# Reshaping a nanobody against a bacterial antitoxin-like protein

The starting design is a 119-residue nanobody that rests its CDR loops and part of its framework against a mostly helical surface. Its target is an antitoxin Xre/MbcA/ParS-like toxin-binding domain-containing protein from Pseudomonadota.

Target: MKRGQLICHCFLREALRAIRAAADQCGDLDRALFWYRNEPLPPFGYKTAEQLVSDGRTDDLLRYIASLETGAAG

Starting design: QVKLQESGGGLVQPGGSLRLSCASSVPISSLNSMGWYRQAPGKQRELVAGISSSGTTYYADSVKGRFTISRDDAKNTVFLQMNSLTTEDTAVYYCNAYGIRGDLIYDYWGQGTQVTVSS

Predicted structure:
């Protein structure tokens, strides 16, 4: 949901939650930003985290991110 | 508002080289991530290369070894050196700045520059 310079408000809070959760896992905000937009996620049919948030699946994504710290896949 | 201006696109023969530039209206040291994406007709926009504020670089597999992203903070500019070009590299190339500032996500795009690789 992009229009010029800023992301649409309707997914802003959910996107921030996901990006910050990823940054907490890897300790690097810039790496989390890149991951959020670009990394295909096999458990979700190779959708990116950004696509999952856009699809309204933020809670599923956050559970997946939390599972990475414990060593459980997805 | 951050404005991004691409330059350096054009027509080149296979095996040739081009250097793209992306000038920013604000210090690029204040931006989390900058990068280049491309879109060929009938295809989805794809990442080409990215560079973080710390200088960490990322490349799509299709361009590794041929393209180099770099930044010059003093000039507020990010560059993409493209070598060994093939017709598969033909696309509009877009500069992007992407990150978080406070409670906002910013996602700025340039207007794009055409790269055409053709004999």

Numbering runs sequentially along each chain, not by an antibody scheme. CDR1 and CDR2 hydrogen-bond to target Asp30, and the framework meets target Phe34 and Asn38. CDR3 covers the target's nonpolar Ile7, Leu12, Leu16, Ile19 and Leu33 and makes polar contacts with its Arg20 and Arg37.

Each trial alters the template, meaning the best binder so far. All structures and binding changes here are computed, not measured.

## Trial 1

Q: Is predicted binding better with leucine in place of Tyr108?

A: No, it is worse. This CDR3 tyrosine has no steady target contact, and the variant cannot be placed reliably, so contacts do not explain the loss.

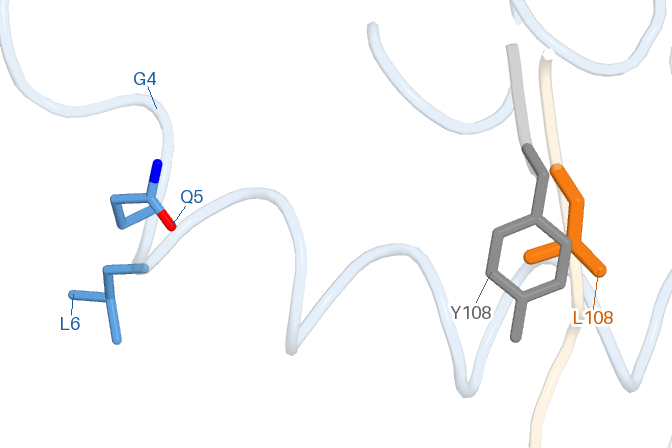
Leucine (orange) in place of binder Tyr108 (gray), with target Gly4, Gln5 and Leu6 (blue). Only one of the repeated predictions is pictured each time, with dashes for its possible hydrogen bonds; only those that persist from model to model count as bonds in the text.

## Trial 2

Q: Is arginine in place of Tyr98 likely to strengthen binding?

A: No, it is predicted to weaken it greatly. The CDR3 tyrosine lies against target Leu33 and Arg37. The variant's pose is uncertain, but losing the ring and bringing positive charge toward Arg37 could both hurt.

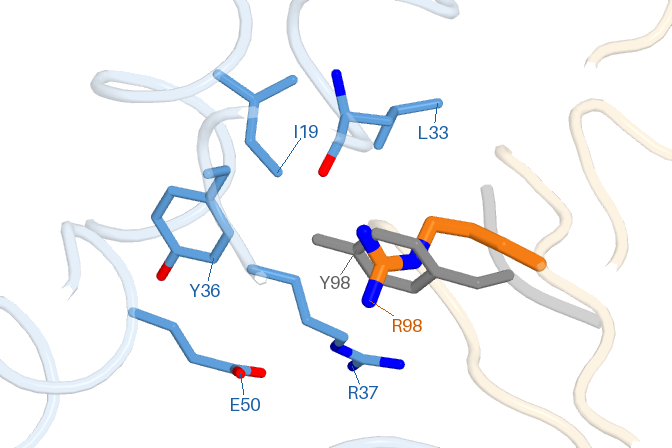
Arginine in place of Tyr98, overlaid on the template's pose, with target Leu33, Tyr36 and Arg37.

## Trial 3

Q: Should I expect glutamate in place of Tyr98 to leave binding intact, or change it?

A: Expect a large change for the worse. Glutamate could in principle pair with target Arg37, yet no dependable pose emerges. With both charges faring badly, the ring's packing on target Leu33 and Arg37 seems to be what matters.

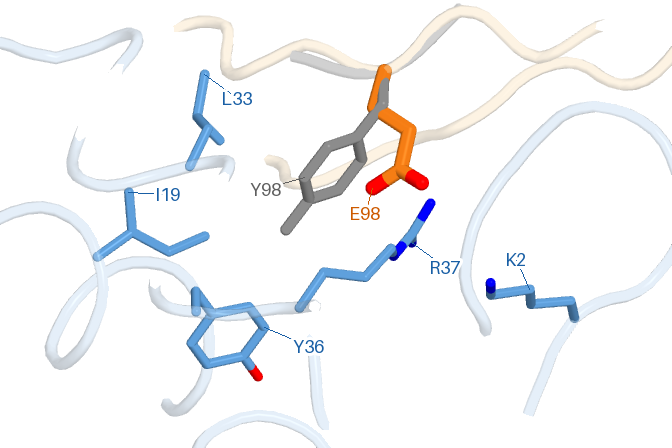
Glutamate in place of Tyr98, overlaid on the template's pose, with target Leu33, Tyr36 and Arg37.

## Trial 4

Q: Does arginine in place of Ile105 make the binder stick better?

A: No, predicted binding is far worse. This CDR3 isoleucine nestles against target Ile7, Leu12 and Leu16. The variant has no convincing placement, plausibly because burying a charge among hydrocarbon side chains is costly.

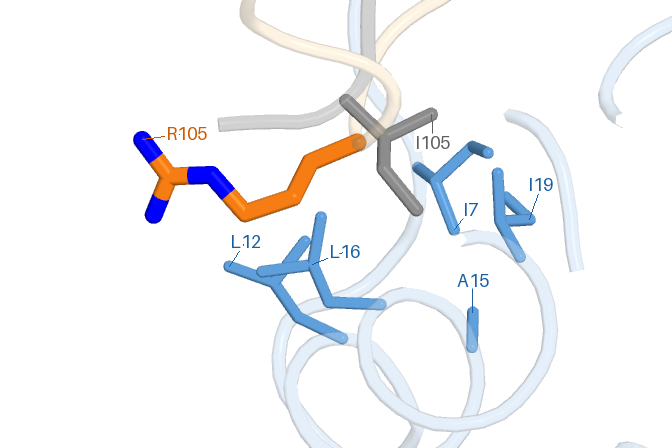
Arginine in place of Ile105, overlaid on the template's pose, with target Ile7, Leu12 and Leu16.

## Trial 5

Q: What is the verdict on tyrosine in place of Thr56 together with phenylalanine in place of Tyr98?

A: Favorable: stronger predicted binding, and both enter the template. In CDR2, Thr56 makes no lasting contact, whereas tyrosine reaches target Arg31 and Phe34. Binder Phe98 keeps the packing on target Leu33 and Arg37 and adds Tyr36. Either the new ring or the removed hydroxyl could be responsible, or both.

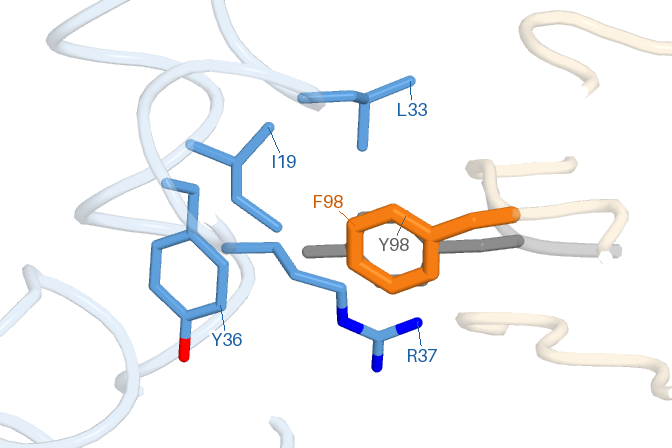
Phenylalanine in place of Tyr98, with target Leu33, Tyr36 and Arg37.

## Trial 6

Q: With arginine in place of Gly50, does the binder gain or lose affinity?

A: It loses predicted affinity. The CDR2 glycine only grazes target Phe34. Arginine packs against that ring and binder Ser54 gains a hydrogen bond to target Asp30, but the pose shifts, suggesting that the long side chain disturbs the overall fit.

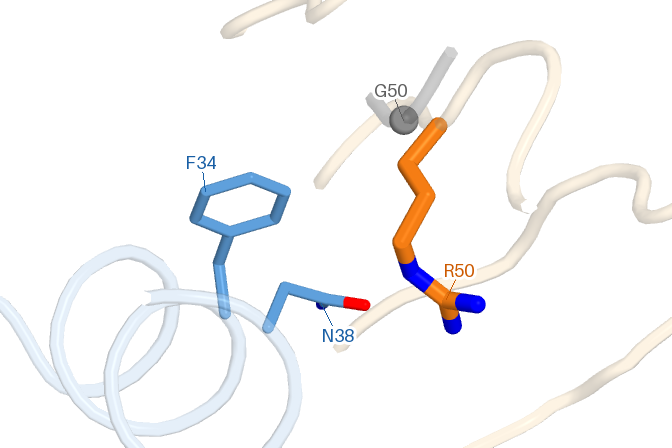
Arginine in place of Gly50, with target Phe34 and Asn38.

## Trial 7

Q: Is predicted binding better with tyrosine in place of Asn32?

A: No, it is worse. In the template, this CDR1 asparagine leans on target Leu33. Tyrosine also reaches target Leu29 and Asp30, and binder Ser54 gains a backbone hydrogen bond to Asp30. These added contacts leave the decline unexplained.

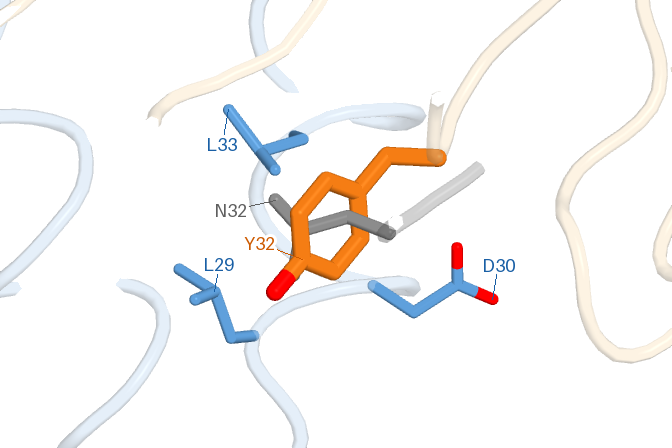
Tyrosine in place of Asn32, with target Leu29, Asp30 and Leu33.

## Trial 8

Q: Is tyrosine in place of Leu104 likely to strengthen binding?

A: No, the prediction is about neutral, and the template keeps leucine. Neither side chain engages the target steadily from this CDR3 position, which probably explains the indifference.

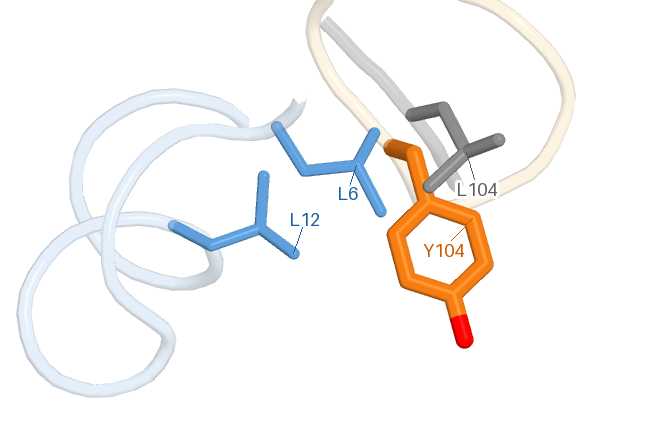
Tyrosine in place of Leu104, with target Leu6 and Leu12.

## Trial 9

Q: Should I expect histidine in place of Ser33, with tyrosine in place of Gly102, to change binding?

A: Yes, expect a change for the worse. Ser33 in CDR1 touches target Phe34, while the Gly102 backbone in CDR3 hydrogen-bonds to target Arg20. The variant's placement is unreliable. A ring might crowd either site, but neither replacement can be singled out.

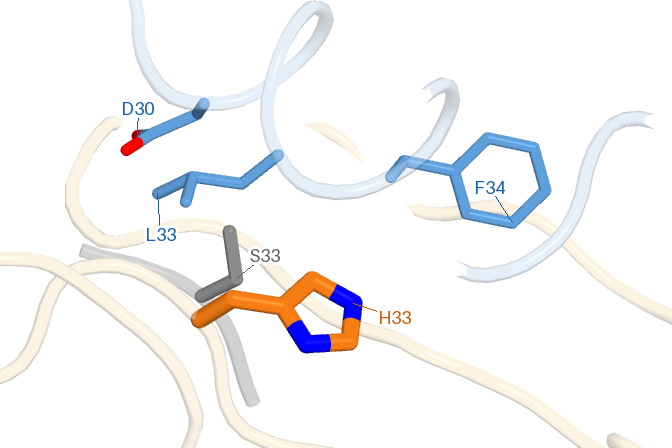
Histidine in place of Ser33, with target Asp30, Leu33 and Phe34.

## Trial 10

Q: Does tryptophan in place of Asp103 make the binder stick better?

A: No, modelled binding is worse. This CDR3 aspartate brushes target Leu12, Leu16 and Arg20, while tryptophan only skims the leucines. It may give up a helpful negative charge near Arg20 without gaining real packing.

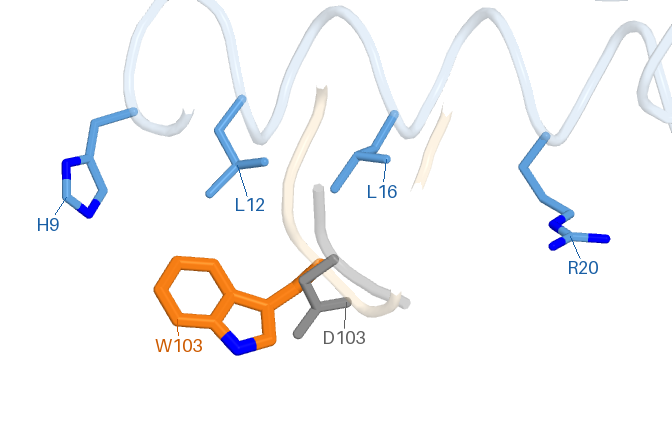
Tryptophan in place of Asp103, with target Leu12, Leu16 and Arg20.

## Trial 11

Q: What is the verdict on lysine in place of Ser52 plus tyrosine in place of Phe98?

A: Unfavorable: much weaker predicted binding. Ser52 in CDR2 sits against target Asp30, and binder Phe98 against target Leu33, Tyr36 and Arg37; the variant yields no trustworthy pose. Since the starting design tolerates Tyr98, crowding by lysine is a reasonable suspicion, though it is not tested alone.

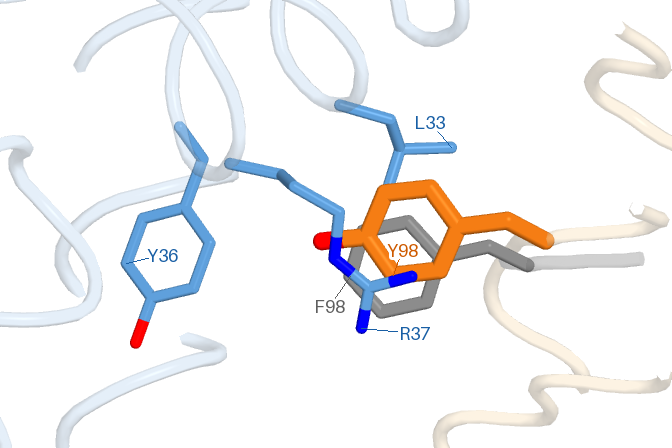
Tyrosine in place of Phe98, with target Leu33, Tyr36 and Arg37.

## Trial 12

Q: With threonine in place of Ser33, does the binder gain or lose affinity?

A: It gains predicted affinity, and threonine joins the template. Serine contacts target Phe34, whereas threonine also meets target Asp30 and Leu33. Its extra methyl group probably fills a small gap between CDR1 and the helix.

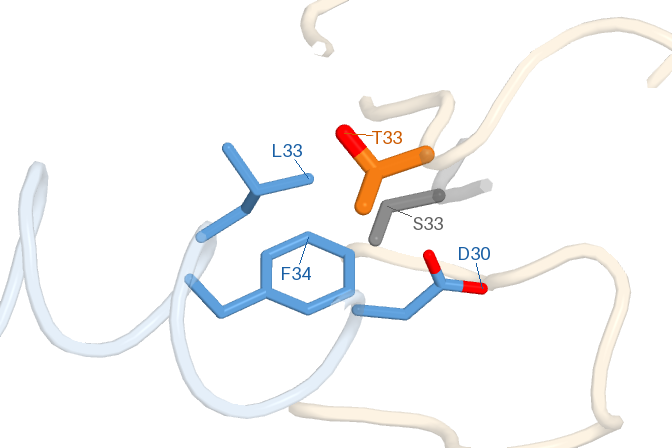
Threonine in place of Ser33, with target Asp30, Leu33 and Phe34.

## Trial 13

Q: Is predicted binding better with phenylalanine in place of Ile100?

A: No, it is worse. Isoleucine fits against target Leu16, Ile19 and Leu33; phenylalanine keeps only Leu16 and picks up Leu29. Binder Gly102 and Asp103 lose their respective hydrogen bond and salt bridge to target Arg20, and binder Ile105 leaves target Leu16. The ring appears to dislodge the neighboring stretch of CDR3.

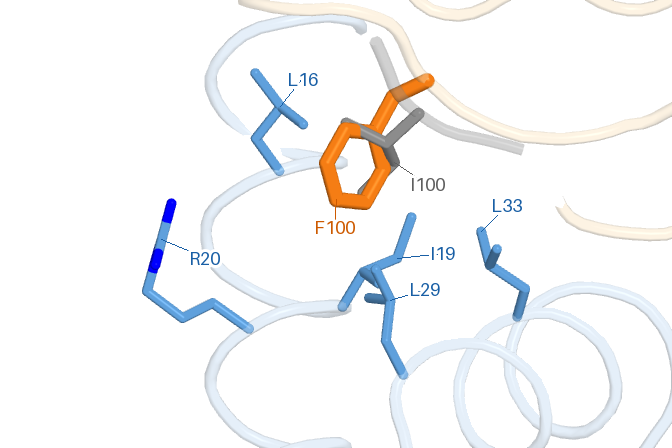
Phenylalanine in place of Ile100, with target Leu16, Ile19, Arg20, Leu29 and Leu33.

## Trial 14

Q: Is leucine in place of Tyr58 likely to strengthen binding?

A: Yes, it is predicted to, and the template takes it up. This CDR2 tyrosine touches target Phe34 in the starting design but by now has no steady contact. Leucine restores that packing, perhaps because a smaller nonpolar side chain fits better alongside binder Tyr56.

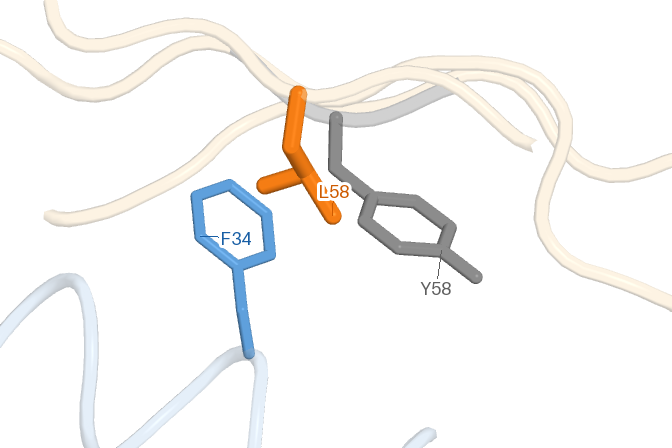
Leucine in place of Tyr58, with target Phe34.

## Trial 15

Q: Should I expect valine in place of Ile51, with phenylalanine in place of Tyr56, to change binding?

A: No, expect it to stay roughly intact; neither CDR2 replacement is kept. Position 51 only brushes target Phe34 either way, and both rings at 56 rest on target Arg31 and Phe34. The tyrosine hydroxyl thus seems dispensable.

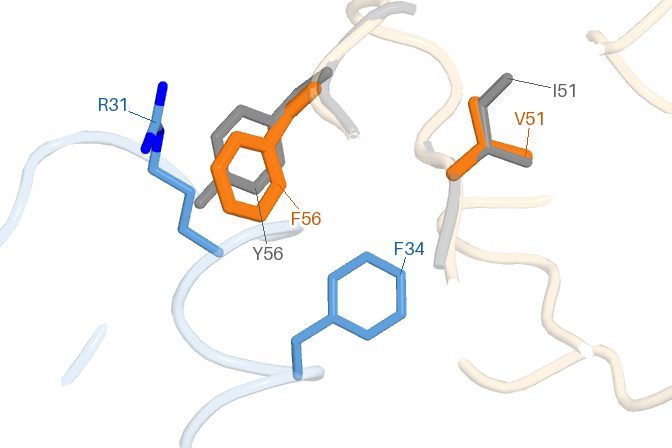
Phenylalanine in place of Tyr56 and valine in place of Ile51, with target Arg31 and Phe34.

## Trial 16

Q: Does tyrosine in place of Asn96 make the binder stick better?

A: No, computed binding is far worse. At the base of CDR3, asparagine lightly touches target Arg37. Tyrosine instead grazes target Phe34, which binder Ser52 now also contacts. These modest changes do not explain so large a loss, though space may be tight.

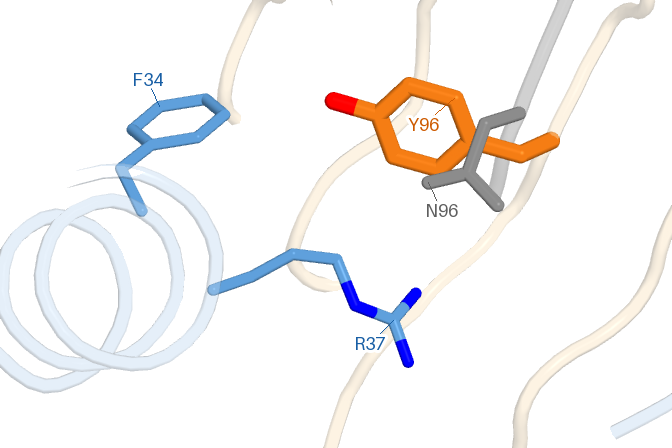
Tyrosine in place of Asn96, with target Phe34 and Arg37.

## Trial 17

Q: What is the verdict on isoleucine in place of Phe98?

A: Unfavorable: much weaker predicted binding. Phenylalanine presses on target Leu33, Tyr36 and Arg37, while isoleucine loses Tyr36 and scarcely reaches the others. Binder Ile105 also parts from target Ile7. The site apparently needs a ring's reach and flat face as well as hydrophobicity.

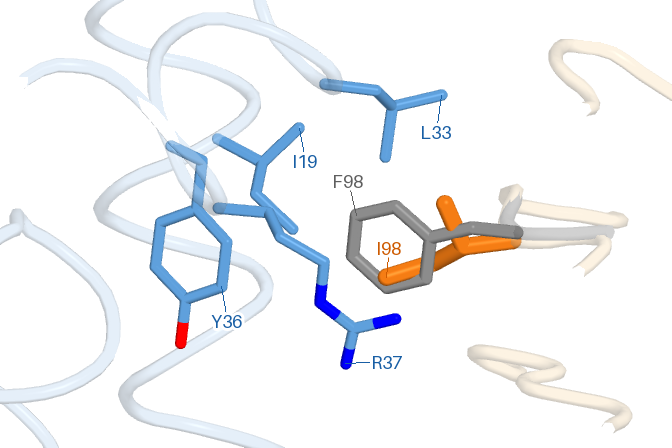
Isoleucine in place of Phe98, with target Leu33, Tyr36 and Arg37.

## Trial 18

Q: With arginine in place of Asn96, does the binder gain or lose affinity?

A: It loses a great deal of predicted affinity. Asparagine sits just within reach of target Arg37, and the variant cannot be positioned with confidence. Because tyrosine also fares badly, bulk is a plausible shared cause, perhaps compounded here by charge repulsion.

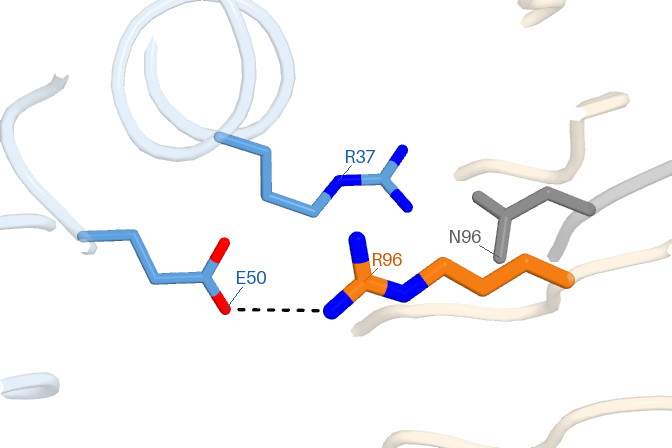
Arginine in place of Asn96, with target Arg37 and Glu50.

## The best design and what the target wants

The best design comes from trial 14 and carries Thr33, Tyr56, Leu58 and Phe98. It is predicted to bind far better than the starting design, with moderate confidence in the modelled interface.

Best design: QVKLQESGGGLVQPGGSLRLSCASSVPISSLNTMGWYRQAPGKQRELVAGISSSGYTLYADSVKGRFTISRDDAKNTVFLQMNSLTTEDTAVYYCNAFGIRGDLIYDYWGQGTQVTVSS

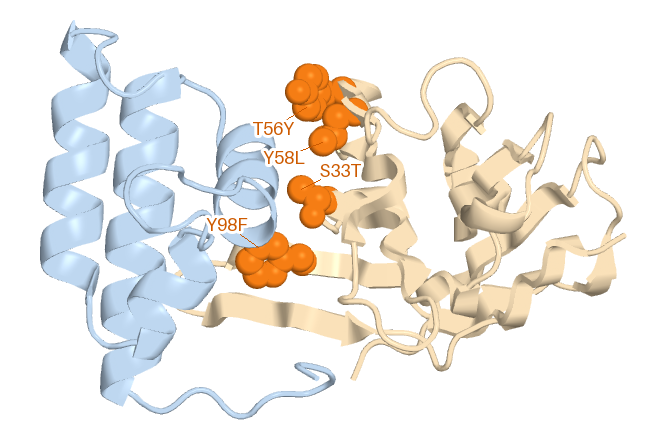
The whole complex, with the target pale blue, the binder pale orange and side chains that differ from the start as orange spheres.

In CDR3, the predictions favor an aromatic ring at 98 against target Leu33, Tyr36 and Arg37, and branched nonpolar side chains at 100 and 105 on the patch around target Leu16. Polar contacts border this core: binder Gly102 and Asp103 engage target Arg20, and binder Asp107 forms a salt bridge with target Arg37.

Along the target helix bearing Asp30 and Phe34, they favor a compact threonine at binder position 33 and leucine at 58, and accept either tyrosine or phenylalanine at 56. Binder Asn32 and Tyr37 supply hydrogen bonds to target Asp30 and Asn38, respectively.

The predictions argue against charge or isoleucine at binder position 98, arginine at 105, leucine at 108, and the bulkier side chains tried at 32, 50, 96, 100 and 103. Overall, they favor a close fit that preserves neighboring contacts over a large side chain that merely touches more of the target.